# Shaping a minibinder against a peptidase M48 domain-containing protein

The target is a peptidase M48 domain-containing protein.

Target sequence: MENLISYLLNYTFDRGVSYALVDNAKDTDPSVSFTDSKRMVINLNWKNKKELPFIIGHEIGHFANGDSGKFYYRNFNTPVEHQADLYSLNLIFDYATRQYDCFNEPSEFMQAYGIPVRMYDDVVELFRKHNDLLF

Starting binder sequence: MAKIIIFFKKGDSNYEAITYKNKDEKDDDGNPLFLIEIYYDGELVDTKKAKSISEVLKKVKEFQ

Every structure and outcome here is a computed prediction, plausible but untested by experiment.

## 1. A2E and F8M

Do the replacements A2E and F8M tend to improve or spoil binding? They are predicted to spoil it.

Binder Ala2 sits in a loop against the target's Phe13 and Gly16, and glutamate keeps those contacts. In the first strand, Met8 only grazes target Asp23, as Phe8 does. A charge beside a nonpolar ring may be unwelcome, but either replacement could be responsible. The starting design remains the template, the best design so far, on which we build each trial.

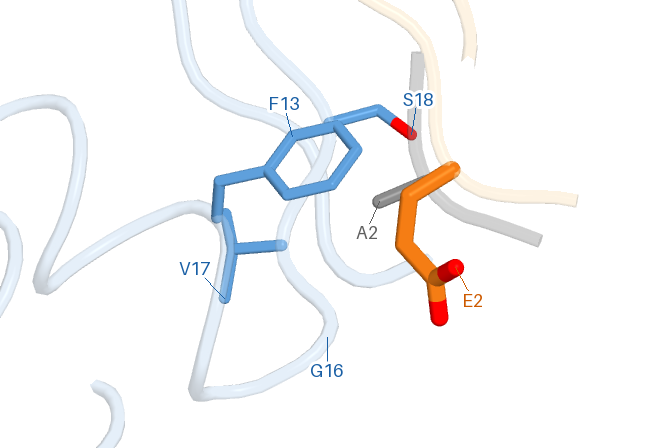
A2E beside target Phe13, Gly16, Val17 and Ser18, with the old side chain gray, the new one orange and the target's residues blue. Here and below, any dashes link polar atoms that lie close in one sampled model; the description keeps to bonds found in a majority of the models.

## 2. K3Y

Does K3Y give the target a stronger partner than the template? Yes, the prediction is a stronger partner.

Binder Lys3, in the first strand, uses its backbone to hydrogen-bond with target Ser18 and Tyr19. Tyrosine keeps those bonds and also rests against Ser18, so its broad ring probably adds useful contact surface. Tyr3 joins the template.

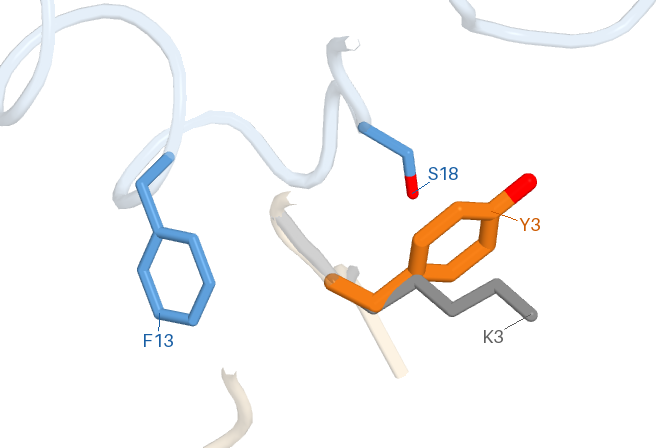
K3Y with target Phe13 and Ser18.

## 3. I4Y and F8M

How do I4Y and F8M affect the thermodynamic favorability of binding? It is predicted to fall sharply.

In the template's first strand, Ile4 nestles against target Phe13 and Tyr19, while Phe8 skims target Asp23. The variant cannot be placed reliably on the target, so we have no new contacts to read. Tyrosine may be too bulky for isoleucine's place, though Met8 could share the blame. We keep the template.

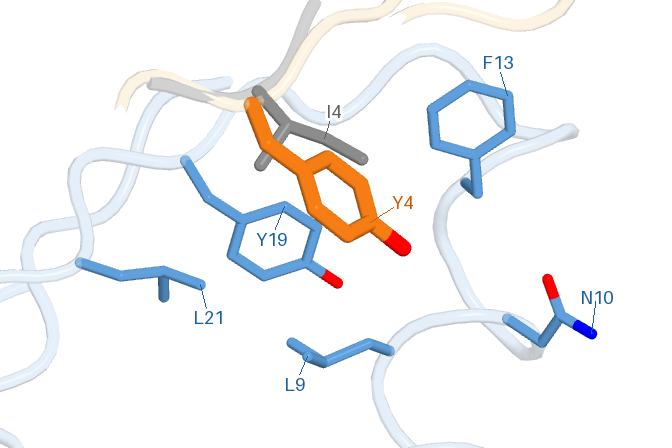
I4Y among target Leu9, Asn10, Phe13, Tyr19 and Leu21.

## 4. K21F

Would you expect K21F to help binding or harm it? Modelled binding suffers badly.

Binder Lys21 reaches from the second strand to target Phe13. Phenylalanine touches the same ring, and binder Ile4 even gains contact with target Leu21, so the contacts do not explain the loss. Perhaps lysine suits this spot because its flexible carbon chain can cover the ring while its charged tip stays in water. Lys21 stays.

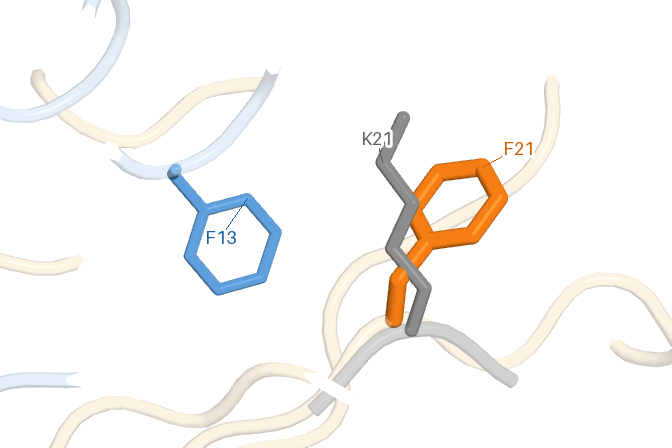
K21F next to target Phe13.

## 5. F8K and S52T

Is the binder a stronger partner with F8K and S52T? No, it is predicted to be a much weaker one.

Lys8, like phenylalanine, hardly reaches target Asp23, and loop position 52 has no lasting target contact as serine or threonine. Next door, however, binder Ile53 loses its hold on target Phe13. Branched threonine might shift the start of the binder's helix, or Phe8 might support the fold. Neither replacement is kept.

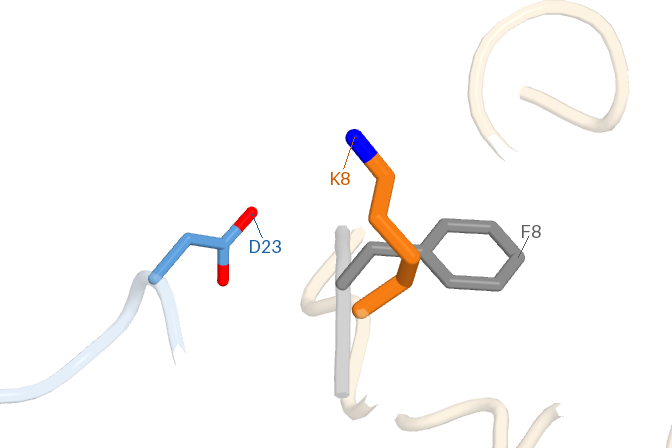
F8K near target Asp23.

## 6. K21T and L57S

What happens to the favorability of binding with K21T and L57S? By prediction, it drops a long way.

In the template, Lys21 lies against target Phe13, and Leu57, in the helix, lightly brushes target Ser6, Leu9 and Leu21. No dependable bound arrangement emerges for the variant. Both replacements put a short polar side chain where a longer one offers hydrocarbon surface, which may undermine the interface or the fold. The template stands.

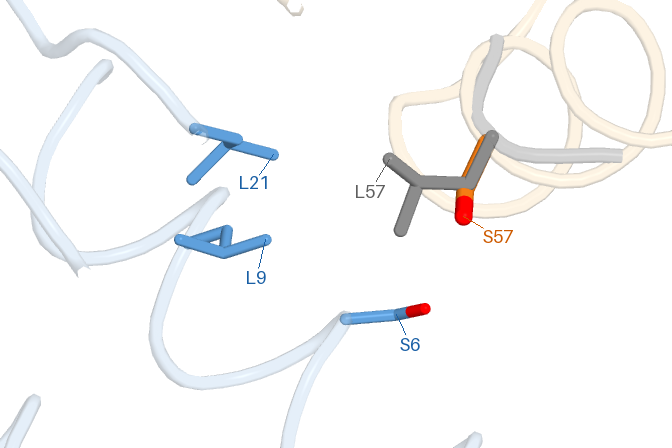
L57S with target Ser6, Leu9 and Leu21, the variant overlaid on the earlier design's pose.

## 7. F7L and K9N

Do F7L and K9N, taken together, improve binding or spoil it? They are expected to improve it.

Both lie in the first strand. Phe7 contacts target Ala20 and Val22 and shares a backbone hydrogen bond with Leu21. Leucine gives up Ala20, keeps the rest and extends the backbone pairing to target Asp23. Where Lys9 merely grazes Asp23, Asn9 settles against target Asn24 and hydrogen-bonds to it, a natural role for a short amide. Binder Ser54 also gains a hydrogen bond to target Ser6.

The strand's far end seems better secured, although this trial alone cannot divide the credit. Both replacements enter the template.

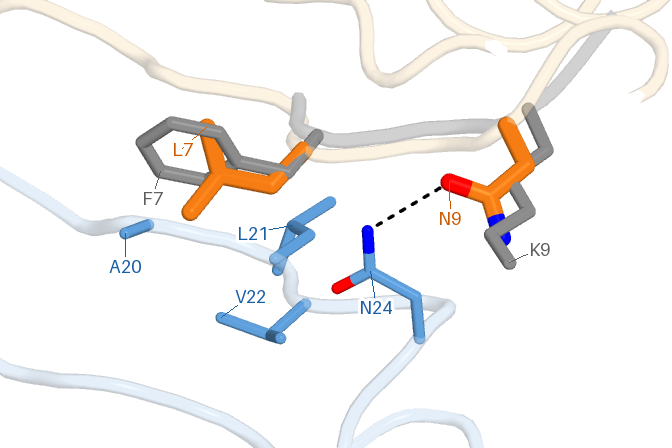
F7L and K9N along target Ala20, Leu21, Val22 and Asn24.

## 8. E43K

Does E43K offer the target a stronger partner? No, the modelled partner is about equivalent.

Position 43, in the binder's fourth strand, makes no persistent target contact with either charge. The bond from binder Ser54 to target Ser6 disappears at no evident cost, suggesting that it contributes little. The template keeps Glu43.

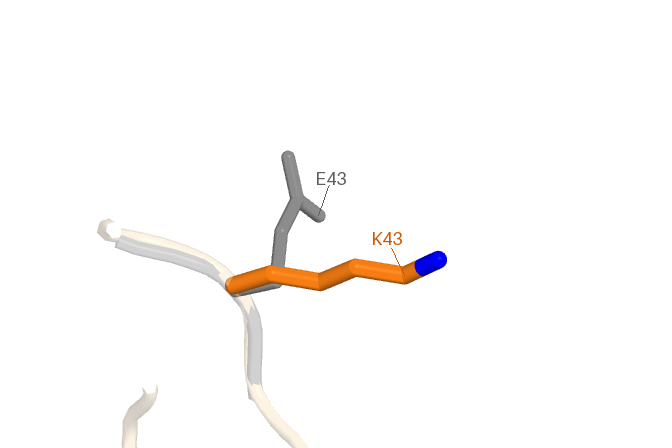
E43K, with no target residue close enough to be drawn.

## 9. F34H

Which way does F34H move the favorability of binding? The predicted move is steeply downward.

Binder Phe34, in the third strand, leans on target Phe13, and so does histidine. But histidine's ring is smaller and more polar, and probably pays more to leave water for a nonpolar neighbor. Notice that a contact can survive while its chemistry changes. We retain Phe34.

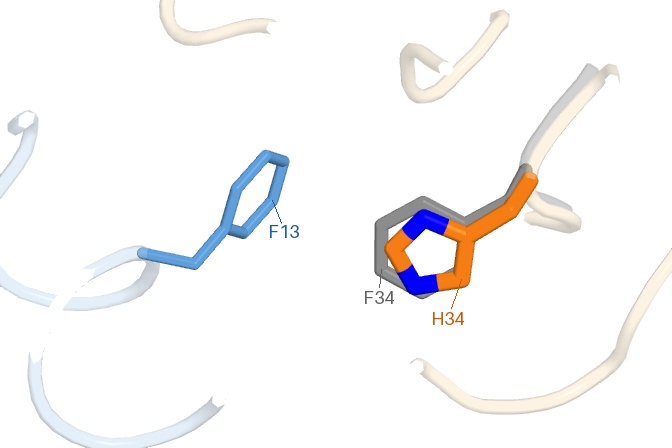
F34H beside target Phe13.

## 10. I4M

Does I4M tend to help or hurt binding? It is predicted to hurt it greatly.

Ile4 touches target Phe13 and Tyr19, whereas methionine touches Tyr19 and Leu21. Binder Ile53 also parts from Phe13, and a new contact between binder Leu57 and target Leu9 does not compensate. Since isoleucine and methionine are both hydrophobic, shape is the likely issue: the compact, branched one seems to hold the cluster around Phe13 together. Ile4 stays.

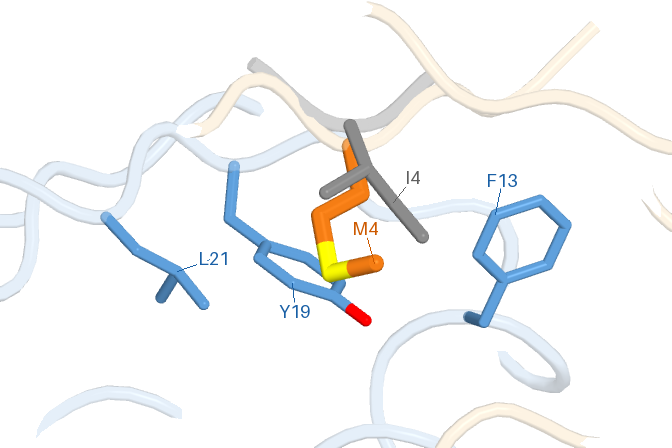
I4M with target Phe13, Tyr19 and Leu21.

## 11. L7F

If we restore the original residue with L7F, does the target get a stronger partner? No, predicted binding is about the same.

Phe7 regains target Ala20 while keeping Val22 and the backbone bonds to Leu21 and Asp23. Binder Ser54 loses its bond to target Ser6. The longer pairing therefore does not require leucine, which points to Asn9 as the main source of the gain in trial 7. The template keeps Leu7.

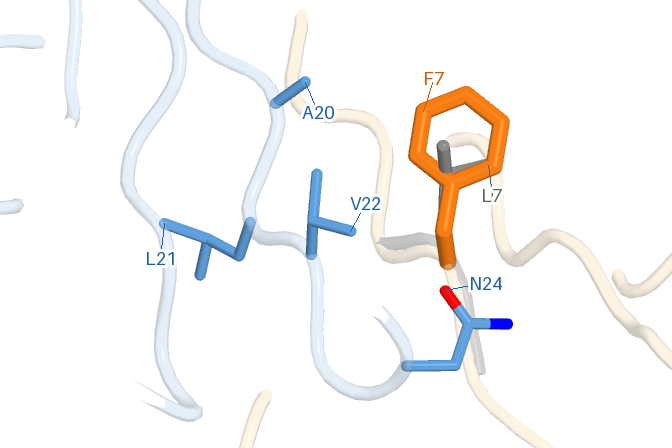
L7F alongside target Ala20, Leu21, Val22 and Asn24.

## 12. A2S and F8Y

How does the favorability of binding respond to A2S and F8Y? It is computed to decline heavily.

Ser2 preserves alanine's contacts with target Phe13 and Gly16 and adds a hydrogen bond to the Gly16 backbone. Phe8 skims target Asp23 and Asn24, and tyrosine only Asp23. Elsewhere, binder Lys61 gains a salt bridge to target Glu2, while binder Ser54 lets go of target Ser6.

These contacts leave so large a loss unexplained, but remember that a new polar bond must repay the cost of displacing water. The template is unchanged.

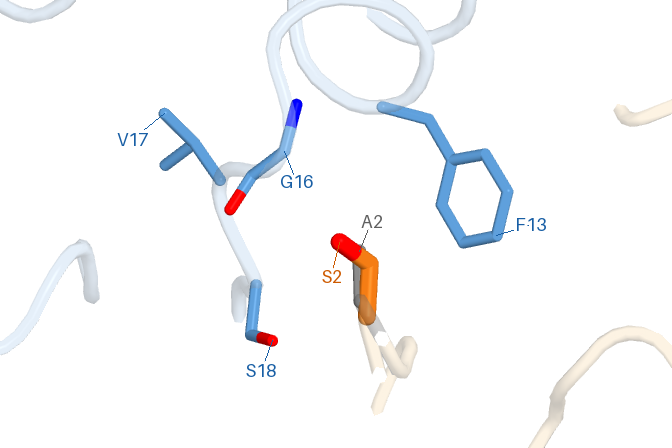
A2S near target Phe13, Gly16, Val17 and Ser18.

## 13. I4L and I5T

Will I4L and I5T improve binding or spoil it? The prediction is that they spoil it severely.

In the first strand, Thr5 keeps isoleucine's backbone bonds to target Tyr19 and Leu21 and its contact with Ala20. Leu4 holds Tyr19 but trades Phe13 for Leu21, and binder Ile53 loses Phe13 too. This echoes methionine and casts suspicion on position 4, though threonine's polarity may also matter. We take neither forward.

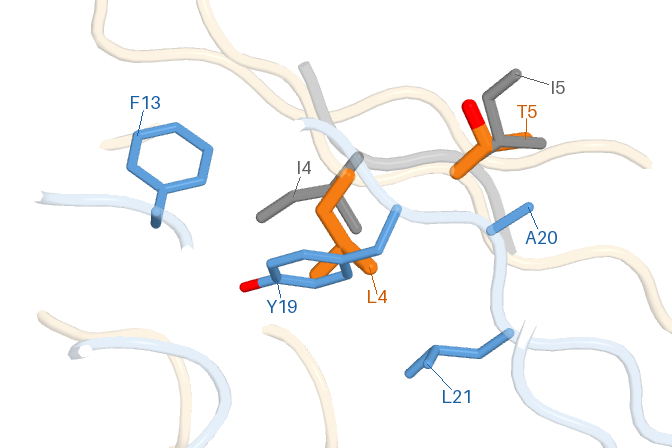
I4L and I5T with target Phe13, Tyr19, Ala20 and Leu21.

## 14. Y3H and I53V

Do Y3H and I53V make a stronger partner than the template? No, a weaker one is predicted.

His3 retains the backbone bonds to target Ser18 and Tyr19 but lacks tyrosine's packing against Ser18. In the binder's helix, Ile53 meets target Leu9, Asn10 and Phe13, and valine, a carbon shorter, misses Phe13. Binder Ser54 also loses its bond to target Ser6. Either smaller side chain could account for the decline, and the template stands.

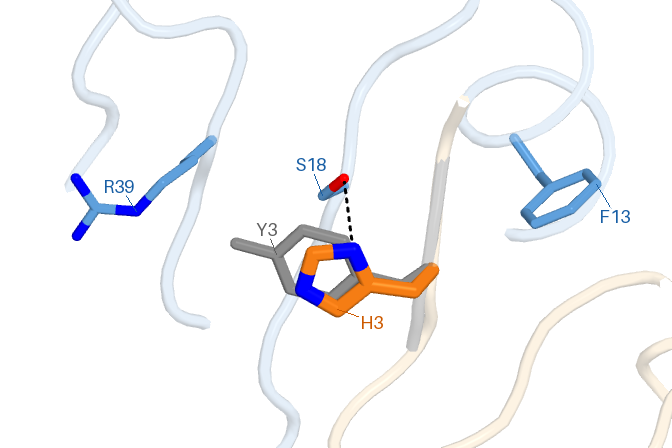
Y3H with target Phe13, Ser18 and Arg39.

## 15. Y3I and F8T

What do Y3I and F8T do to the favorability of binding? In the model, it goes far down.

Ile3 keeps the backbone bonds but, like histidine, no longer rests on target Ser18. Thr8 turns a faint touch on target Asp23 into a hydrogen bond, yet binder Ile53 separates from target Phe13. The lost packing plausibly outweighs the new bond. Both replacements are set aside.

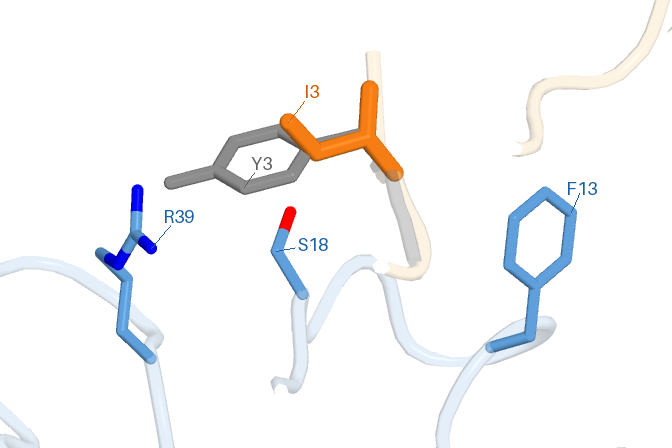
Y3I near target Phe13, Ser18 and Arg39.

## 16. T19I and S54A

Are T19I and S54A likely to help binding or harm it? They are predicted to help.

Binder position 19, in the second strand, has no regular target contact before or after. In the helix, Ala54 gives up serine's hydrogen bond to target Ser6 and only brushes that residue, so the contacts do not explain the gain. Isoleucine suits strands and alanine suits helices, and either might steady the binder's fold. Both join the template.

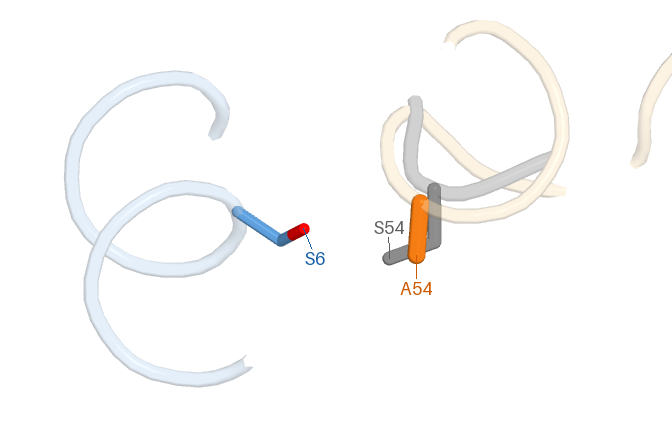
S54A beside target Ser6.

## 17. P32I

Does the target find a stronger partner after P32I? No, an about equivalent one is predicted.

Neither proline nor isoleucine in this binder loop stays in touch with the target. A hydrogen bond appears between binder Gln64 and target Asp23, without evident benefit. We keep Pro32.

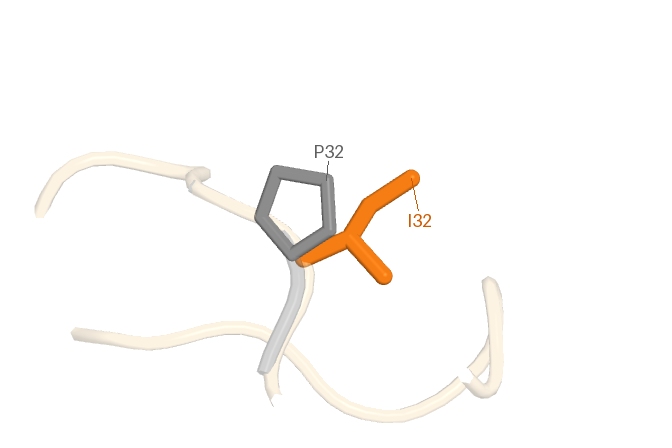
P32I, with no target residue near enough to show.

## What the target wants

The best design overall comes from trial 16 and carries K3Y, F7L, K9N, T19I and S54A. It is predicted to bind far better than the starting design, with a confidently modelled interface.

Final binder sequence: MAYIIILFNKGDSNYEAIIYKNKDEKDDDGNPLFLIEIYYDGELVDTKKAKSIAEVLKKVKEFQ

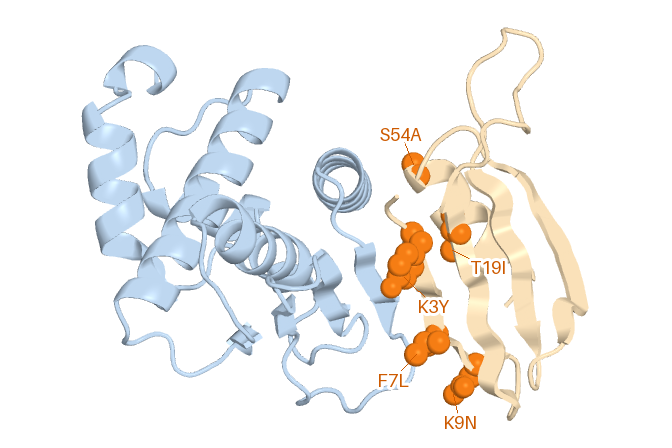
The whole final complex, with the target pale blue, the binder pale orange and the side chains that differ from the start as orange spheres.

The predictions favor a binder strand that pairs its backbone with target Tyr19, Leu21 and Asp23. On that strand they favor tyrosine at position 3 against target Ser18 and, by inference, asparagine at 9 against target Asn24. Between them, nonpolar Ile5, Ile6 and Leu7 cover target Ala20, Leu21 and Val22, with phenylalanine serving about equally at 7.

They also favor a close fit around target Phe13, supplied by the binder's small Ala2, branched Ile4 and Ile53, long Lys21 and aromatic Phe34, while Leu57 covers target Leu9. Met4, Phe21 and His34 are each very costly alone, and every variant in which Ile53 or its replacement loses Phe13 fares worse.

The predictions therefore argue against reshaping that cluster or making it more polar. They also suggest leaving binder Phe8 alone, since every variant replacing it does worse, though always alongside another replacement. Against this target, they favor preserving snug packing over collecting extra hydrogen bonds.